Mutating a nanobody against flagellar FliJ

The target is the flagellar FliJ protein from Dyadobacter.

Target sequence: MSNIHLYRQEYIRLLWVHTQQVSSLSAKVTEQRRALKLQQKRRIQSSGMLLGLVKKAFLKFTYISKLRELNQAFELDQAKLISMQQEELRKLKSSWESKYALIGGPLFQAS

Starting nanobody, numbered sequentially along the chain: EVQLVESGGGLVQAGGSLRLSCVASGIDISFYGLAWYRQPPGNERDWVATIIEDSTFYADSVKGRFTVSRDNAKNTLYLQMNSLEPEDTATYYCWDHENAIWGQGTLVTVSS

This is the structural model for those sequences.
């Protein structure tokens, strides 16, 4: 009885931490995109009204390239985070499966 | 294979209610932590609510208005949304944390 309650508490706590990690990563990339857009606006403004066609194309290309790099890094970071979170869940479940096998109960499901 | 299928989205007036459904296959939801997320237009997905066993958790922005629940016999997760506001407009996703699986989403539009 108390072991199942302790497992539930650990499981709930872990999923809450994982939820915060996902939310934090999403907030970070949203802020990074905002900052990049602001940087682009400043670069265009500092170039003045005499901005030539070639320089306009260069500034647009570099912005799109930086944005692509940022989005690719976010996708990789998200995949790494999810993989780490799945491993943490596996370890928690495995730890309690040895205890569960000694006690018996309905909490664990075969993965 | 684990699959999650959301339904129940639609257009609703501010102050109205909707109930979303997420039907799961390939897992028994009675023993899993499942969550609702939403993605407002032009933004990333934000957490909405989680149900783990008998425990429920809610984002501050939806507390008192939304209720997450499940029907284990139908293997279905629900989100009851009351007192809807235009800021609740988003695509709503069901999330299975252990298998890292999202549903395809269901669109909710709240008009003023």
């Amino acid at each position: 009885m108390s072991n199942i309650h302790l497992y539930r508490q650990e499981y709930i706590r872990l999923l809450w931490v994982h939820t915060q990690q996902v939310s934090s990563l999403s907030a970070k990339v949203t802020e990074q995109r905002r900052a990049l857009k602001l940087q682009q606006k400043r670069r265009i403004q500092s170039s003045g009204m005499l901005l030539g066609l070639v320089k306009k194309a260069f500034l647009k290309f570099t912005y799109i390239s930086k944005l692509r790099e940022l989005n690719q890094a976010f996708e990789l970071d998200q995949a790494k985070l999810i993989s780490m979170q799945q491993e943490e869940l596996r370890k928690l479940k495995s730890s309690w499966e040895s205890k569960y096998a000694l006690i018996g109960g309905p909490l664990f499901q075969a993965s | 294979e684990v699959q999650l299928v959301e339904s129940g989205g639609g257009l609703v007036q501010a102050g109205g209610s909707l109930r979303l459904s997420c039907v799961a296959s390939g897992i028994d939801i009675s023993f899993y932590g499942l969550a609702w997320y939403r993605q407002p237009p032009g933004n990333e997905r934000d957490w909405v609510a989680t149900i783990i066993e008998d425990s429920t958790f809610y984002a501050d922005s939806v507390k008192g208005r939304f209720t997450v629940s499940r029907d284990n016999a139908k293997n279905t997760l629900y989100l009851q949304m009351n007192s809807l506001e235009p800021e609740d407009t988003a695509t709503y996703y069901c999330w299975d944390h252990e298998n890292a699986i999202w549903g395809q989403g269901t669109l909710v539009t709240v008009s003023s």

All structures and binding effects here are model predictions, and experiments might show otherwise.

The first mutant is E98R, in CDR3, and binding is expected to decrease relative to the reference, the best design so far, which is initially the starting nanobody. Binder E98 hydrogen bonds to target Y11 and forms a salt bridge with target K93. The mutant cannot be placed reliably on the target, so its contacts are unknown, but reversing the charge beside a lysine plausibly turns attraction into repulsion. E98 stays.

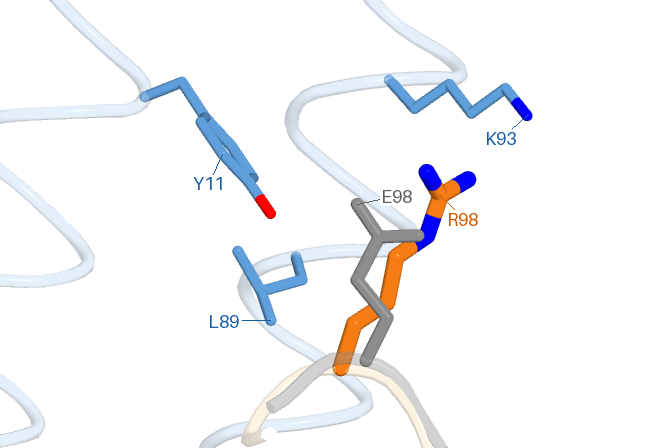
E98R near target Y11, L89 and K93, with the old side chain gray, the new one orange and target residues blue. Dashes in these pictures mark polar contacts in a single prediction; the description keeps to bonds found in a majority of the models.

F31T/A100Y, applied to the reference, yields a predicted looser binder. Binder F31 in CDR1 only grazes target Y11, and binder A100 in CDR3 lies just within reach of target I82 and Q86. The mutant has no dependable modelled complex, and the cost cannot be divided between removing one ring and adding another. Neither mutation is kept.

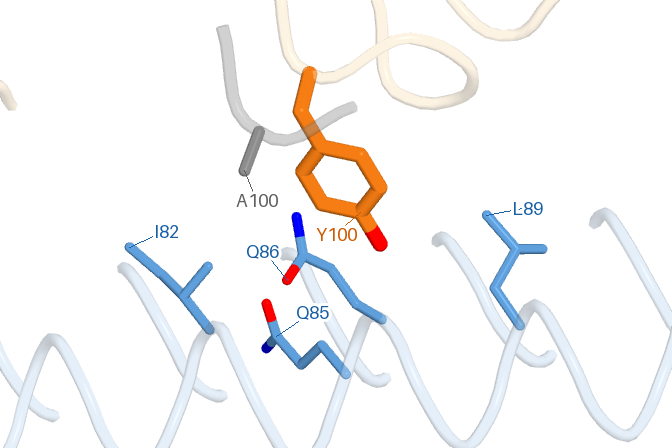
A100Y with target I82, Q85, Q86 and L89.

Mutant I52F behaves in the model as an improved binder. In CDR2, I52 rests against Y11, I12 and L15 on a target helix. Phenylalanine keeps these contacts and also reaches target R8. Its broad, flat ring probably covers more of this largely nonpolar surface and lies well against the long arginine side chain. I52F becomes the reference.

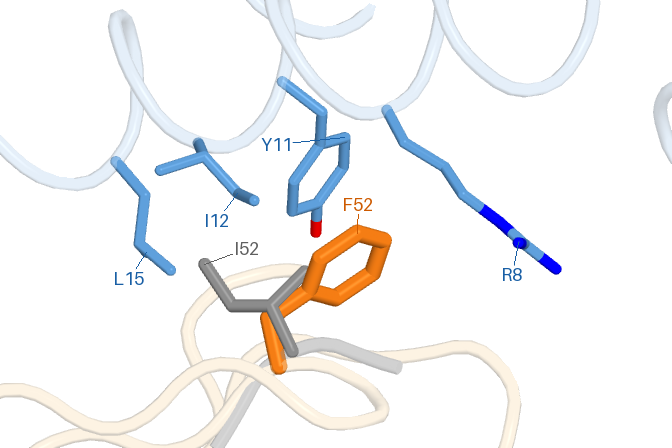
I52F with target R8, Y11, I12 and L15.

Carrying F57Y, the binder is predicted to bind worse than the reference. The CDR2 phenylalanine sits against target I12, whereas tyrosine only brushes target I12 and W16. The polar hydroxyl may shift the ring away from its hydrophobic partner. F57 stays.

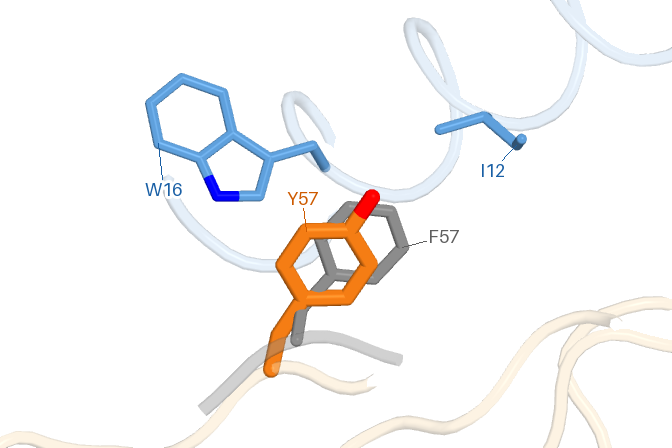
F57Y beside target I12 and W16.

With E53D, binding is expected to stay level with the reference. The shorter CDR2 acid keeps the salt bridge to target R8 but no longer packs along that residue. Meanwhile, binder F31, S55 and F57 gain contacts with target L107, I12 and W16, respectively. These changes may offset one another, and the mutation is not carried forward.

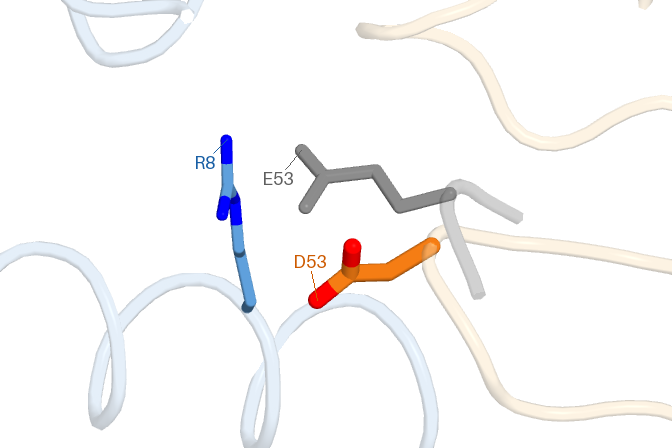
E53D beside target R8.

F52W/E98Y yields a much looser binder in the prediction. It alters both the ring lying on target R8, Y11, I12 and L15 and the acid that bonds to target Y11 and K93. No reliable arrangement emerges for the mutant. Tryptophan could be too bulky and tyrosine cannot supply the salt bridge, but the pair does not separate these explanations. Both are dropped.

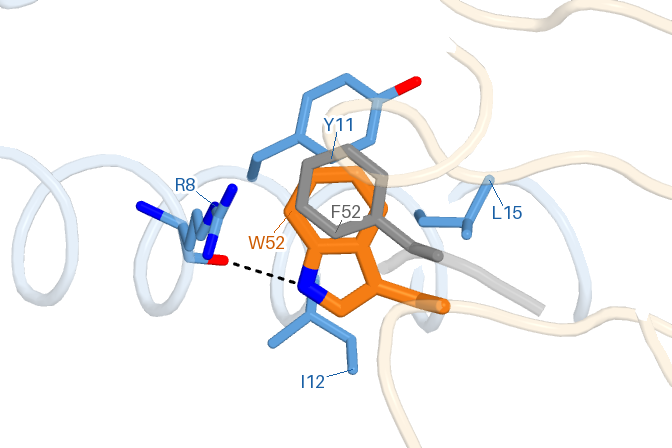
F52W with target R8, Y11, I12 and L15.

Mutant E98L is modelled as a severely compromised binder. Besides bonding to target Y11 and K93, binder E98 touches target L89 and has a backbone hydrogen bond with target Q86. Leucine might suit the nonpolar neighbour, but its side chain offers neither charge nor hydrogen bonding. That is a likely cause, though the mutant's placement is too uncertain to confirm it. E98 stays.

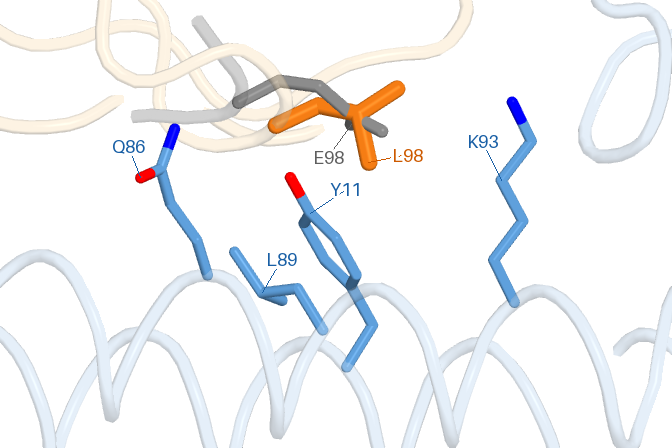
E98L among target Y11, Q86, L89 and K93.

Carrying Y32F, the binder is expected to bind worse than the reference. This CDR1 position makes only marginal contact with target Y11, with or without the hydroxyl, and binder framework residue E44 even gains a hydrogen bond to target T30. The contacts do not explain the loss. Y32 is retained.

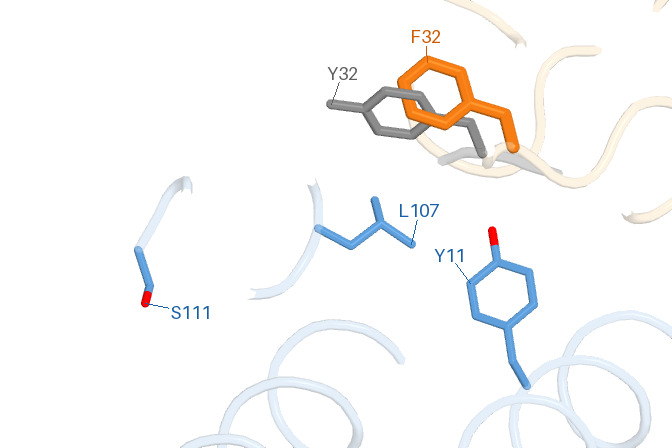
Y32F with target Y11, L107 and S111.

Once Y32M is introduced, predicted binding decreases relative to the reference. Methionine skims target Y11 much as tyrosine does, and binder F57 gains packing against target W16. Again the interface offers no clear cause. Since phenylalanine also fares worse, tyrosine may help shape the binder's own loop. The reference is unchanged.

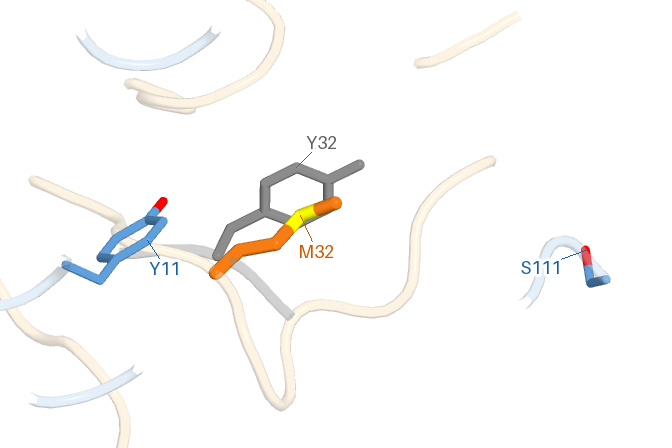
Y32M with target Y11 and S111.

A100L, applied to the reference, yields a computed looser binder. Alanine here rests on target Q86, while leucine also reaches target I82 and Q85, and binder H97 gains packing and a hydrogen bond with target Y11. The added contacts leave the decline unexplained, and they show that touching more of the target need not help. A100 stays.

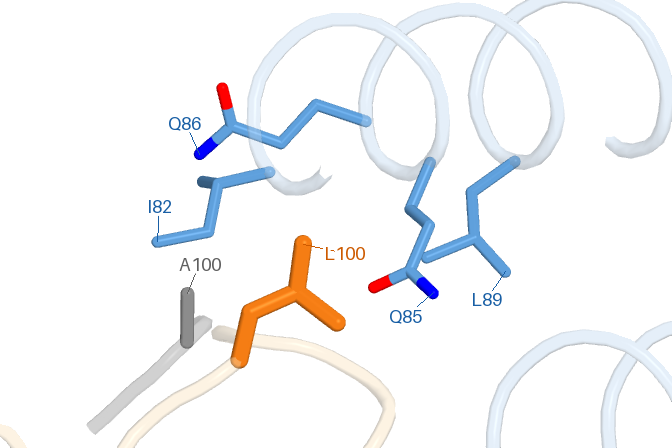
A100L with target I82, Q85, Q86 and L89.

Mutant G33F behaves as a compromised binder in the model. The CDR1 glycine lightly touches target Y11 and L15. Phenylalanine packs against that leucine, and binder H97 picks up target Q85. These gains do not account for the result, although a ring may hinder the close backbone approach or loop shape that glycine permits. G33 is kept.

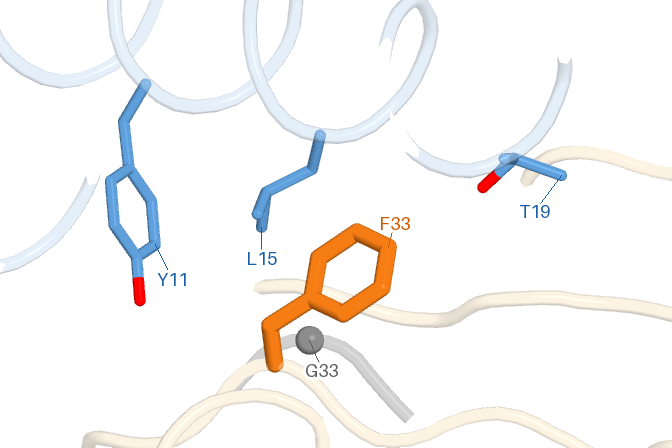
G33F near target Y11, L15 and T19.

Carrying E98A, the binder is predicted to bind less well than the reference. Alanine retains only faint contact with target Y11, Q86 and L89, and the salt bridge to target K93 disappears. Binder F57 gains packing on target W16 and binder H97 a hydrogen bond to target Y11, apparently without making up for the missing carboxylate. The mutation is discarded.

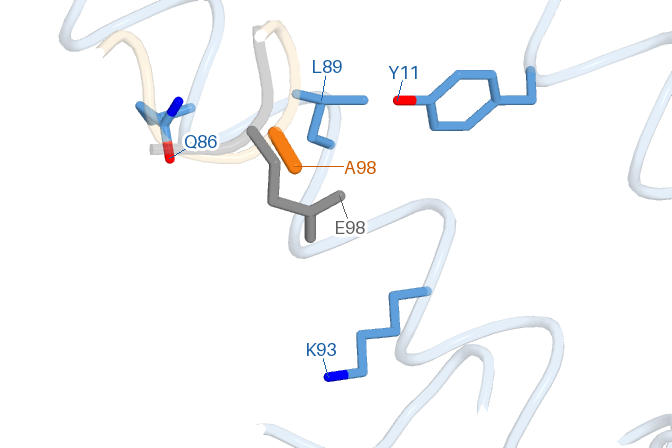
E98A among target Y11, Q86, L89 and K93.

With H97N, binding is expected to fall below that of the reference. The CDR3 histidine lies against target L15, H18 and L89, hydrogen bonds to that H18, and has a backbone hydrogen bond with target Q86. Asparagine makes only glancing contacts in the same area. Though polar, it seems too small to span the site as the imidazole ring does. H97 stays.

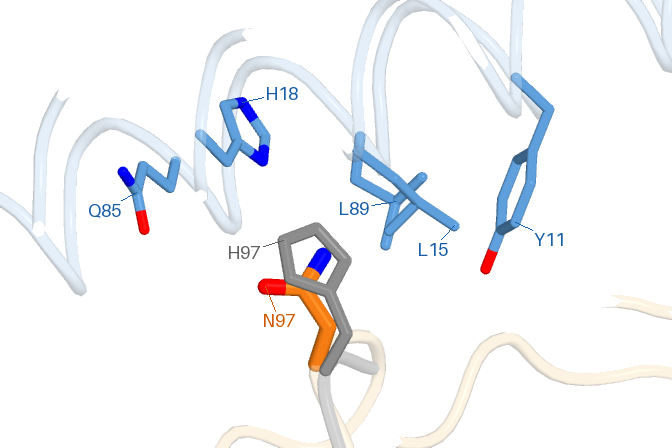
H97N among target Y11, L15, H18, Q85 and L89.

F57W yields a binder predicted to be equivalent to the reference. Tryptophan rests on target I12 just as phenylalanine does, and finds no new partner. Taken with F57Y, this suggests that holding that hydrophobic contact matters more than ring size. The reference keeps F57.

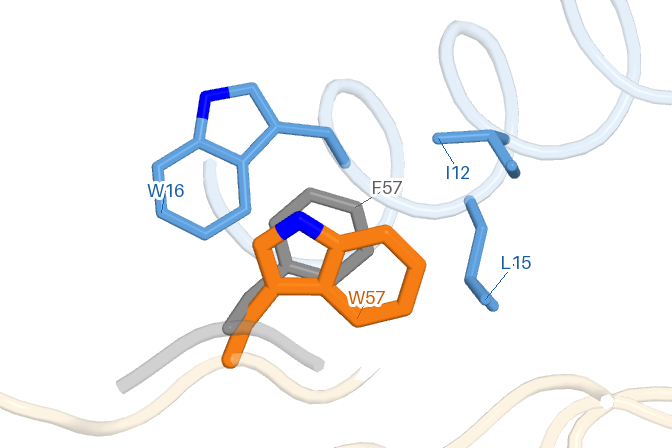
F57W beside target I12, L15 and W16.

Mutant F52L is computed to be a greatly compromised binder. F52 covers target R8, Y11, I12 and L15, whereas the leucine mutant has no trustworthy bound structure. Both leucine and the original isoleucine trail phenylalanine, so hydrophobicity alone appears insufficient to match a flat aromatic ring here. F52 stays.

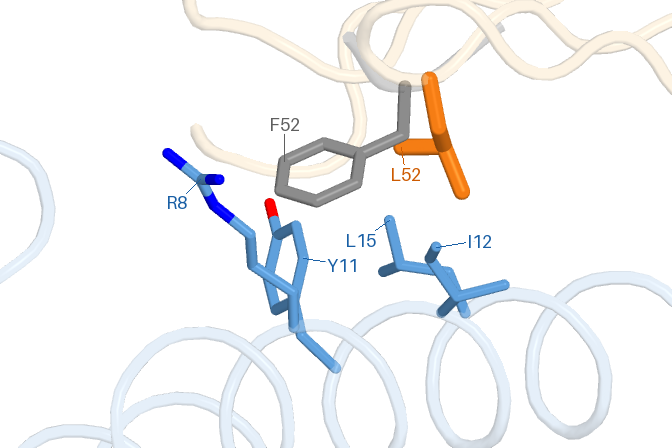
F52L with target R8, Y11, I12 and L15.

Carrying F31L/E53M, the binder is predicted to bind better than the reference. Binder position 31 has no persistent target contact before or after. At binder position 53, methionine gives up the salt bridge to target R8 but still lies along it and also reaches target I4, while binder S55 gains packing on target I12. Wider nonpolar contact may outweigh an exposed charge pair, though neither mutation is tested alone. The double mutant becomes the reference.

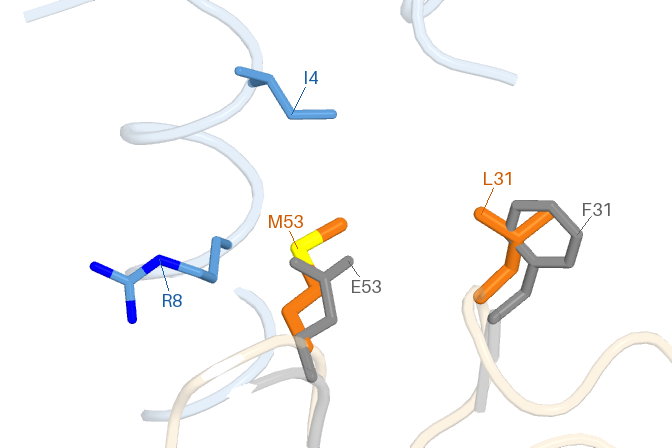
F31L/E53M with target I4 and R8.

Once F52Y/S55E is introduced into CDR2, binding is expected to remain level with the reference. Tyrosine preserves the ring's contacts with target R8, Y11, I12 and L15. Glutamate still touches target I12 but lacks serine's hydrogen bond to target R8. Binder M53 loses its packing on target I4, and binder E98 its packing on target Y11 and L89. The contacts do not show what offsets these losses. Neither mutation is adopted.

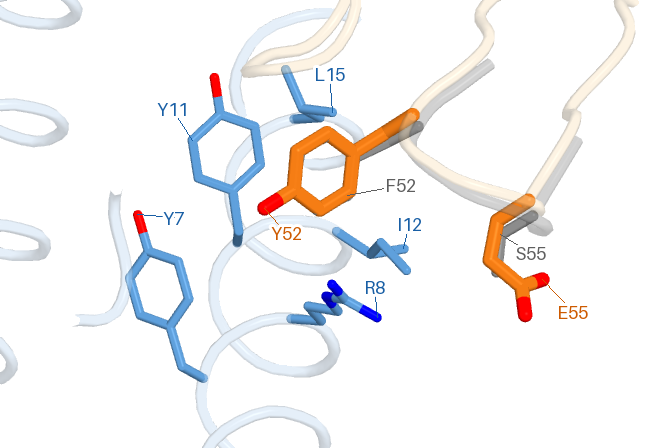
F52Y/S55E with target Y7, R8, Y11, I12 and L15.

E98D, applied to the reference, yields a predicted tighter binder. Aspartate keeps the hydrogen bond to target Y11, the salt bridge to target K93 and the packing on both and on target L89, though the backbone bond with target Q86 goes. Binder H97 gains a hydrogen bond to target Y11 and contact with target L89, while binder S55 loses its packing on target I12. The shorter acid may seat CDR3 more snugly while preserving the charge pair. E98D joins the reference.

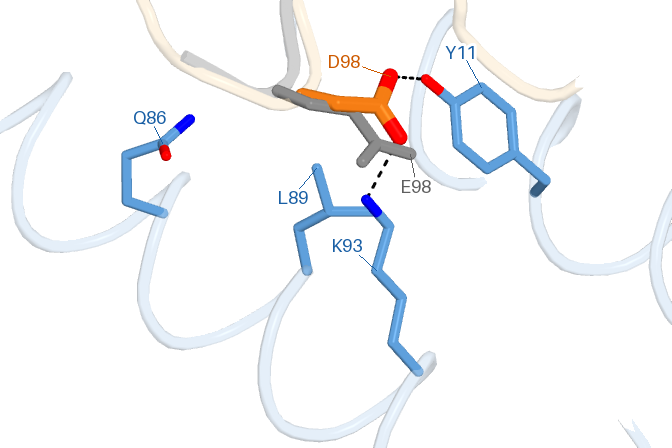
E98D among target Y11, Q86, L89 and K93.

Mutant F52I, which restores the starting residue, behaves in the model as a much weaker binder. F52 now lies against target Y7, R8, Y11 and I12, whereas isoleucine reaches target Y11, I12 and L15. Binder T50, M53 and S55 lose their respective interactions with target L15, I4 and R8. New packing of binder M53 on target Y11 and binder F57 on target W16 does not appear to compensate. The ring probably helps position the surrounding loop, and F52 stays.

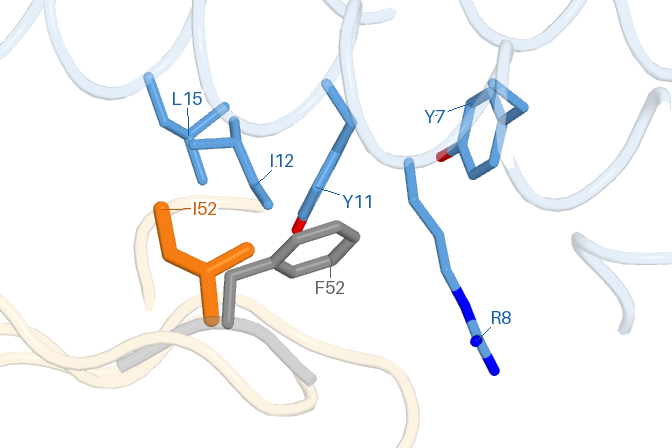
F52I with target Y7, R8, Y11, I12 and L15.

The best design overall carries F31L/I52F/E53M/E98D. It is predicted to bind far better than the starting nanobody, and its interface is modelled with confidence.

Final sequence: EVQLVESGGGLVQAGGSLRLSCVASGIDISLYGLAWYRQPPGNERDWVATIFMDSTFYADSVKGRFTVSRDNAKNTLYLQMNSLEPEDTATYYCWDHDNAIWGQGTLVTVSS

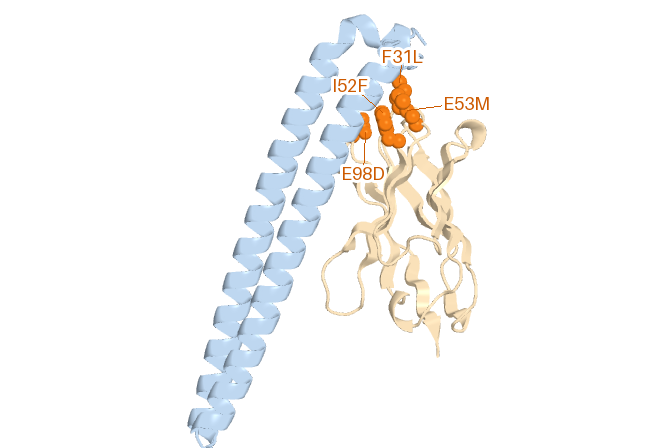
The whole final complex, with the target pale blue, the binder pale orange and side chains that differ from the start as orange spheres.

Against this helical target, the predictions favor an aromatic ring at binder position 52 and an acid at 98. Phenylalanine at 52 covers target Y7, R8, Y11 and I12, and tyrosine is tolerated there alongside S55E. The acid at 98 links target Y11 and K93, with aspartate preferred to glutamate. Next to it, histidine at 97 is favored for combining packing and hydrogen bonds across target Y11, L15, H18, Q86 and L89.

Around these anchors, the predictions favor phenylalanine or tryptophan at binder position 57, against target I12. Methionine at 53 appears to suit target I4 and R8, though its benefit is seen only together with F31L, and binder D54 and S55 supply polar partners for that arginine. The framework also takes part through positions left untested: binder E44 pairs with target R33, and binder W47 rests on target W16 and T19.

The predictions disfavor isoleucine or leucine at binder position 52, neutral or positive side chains at 98, asparagine at 97 and tyrosine at 57. They also favor keeping binder Y32 and leaving G33 and A100 small, since the bulkier single replacements at those two positions add contacts yet weaken predicted binding.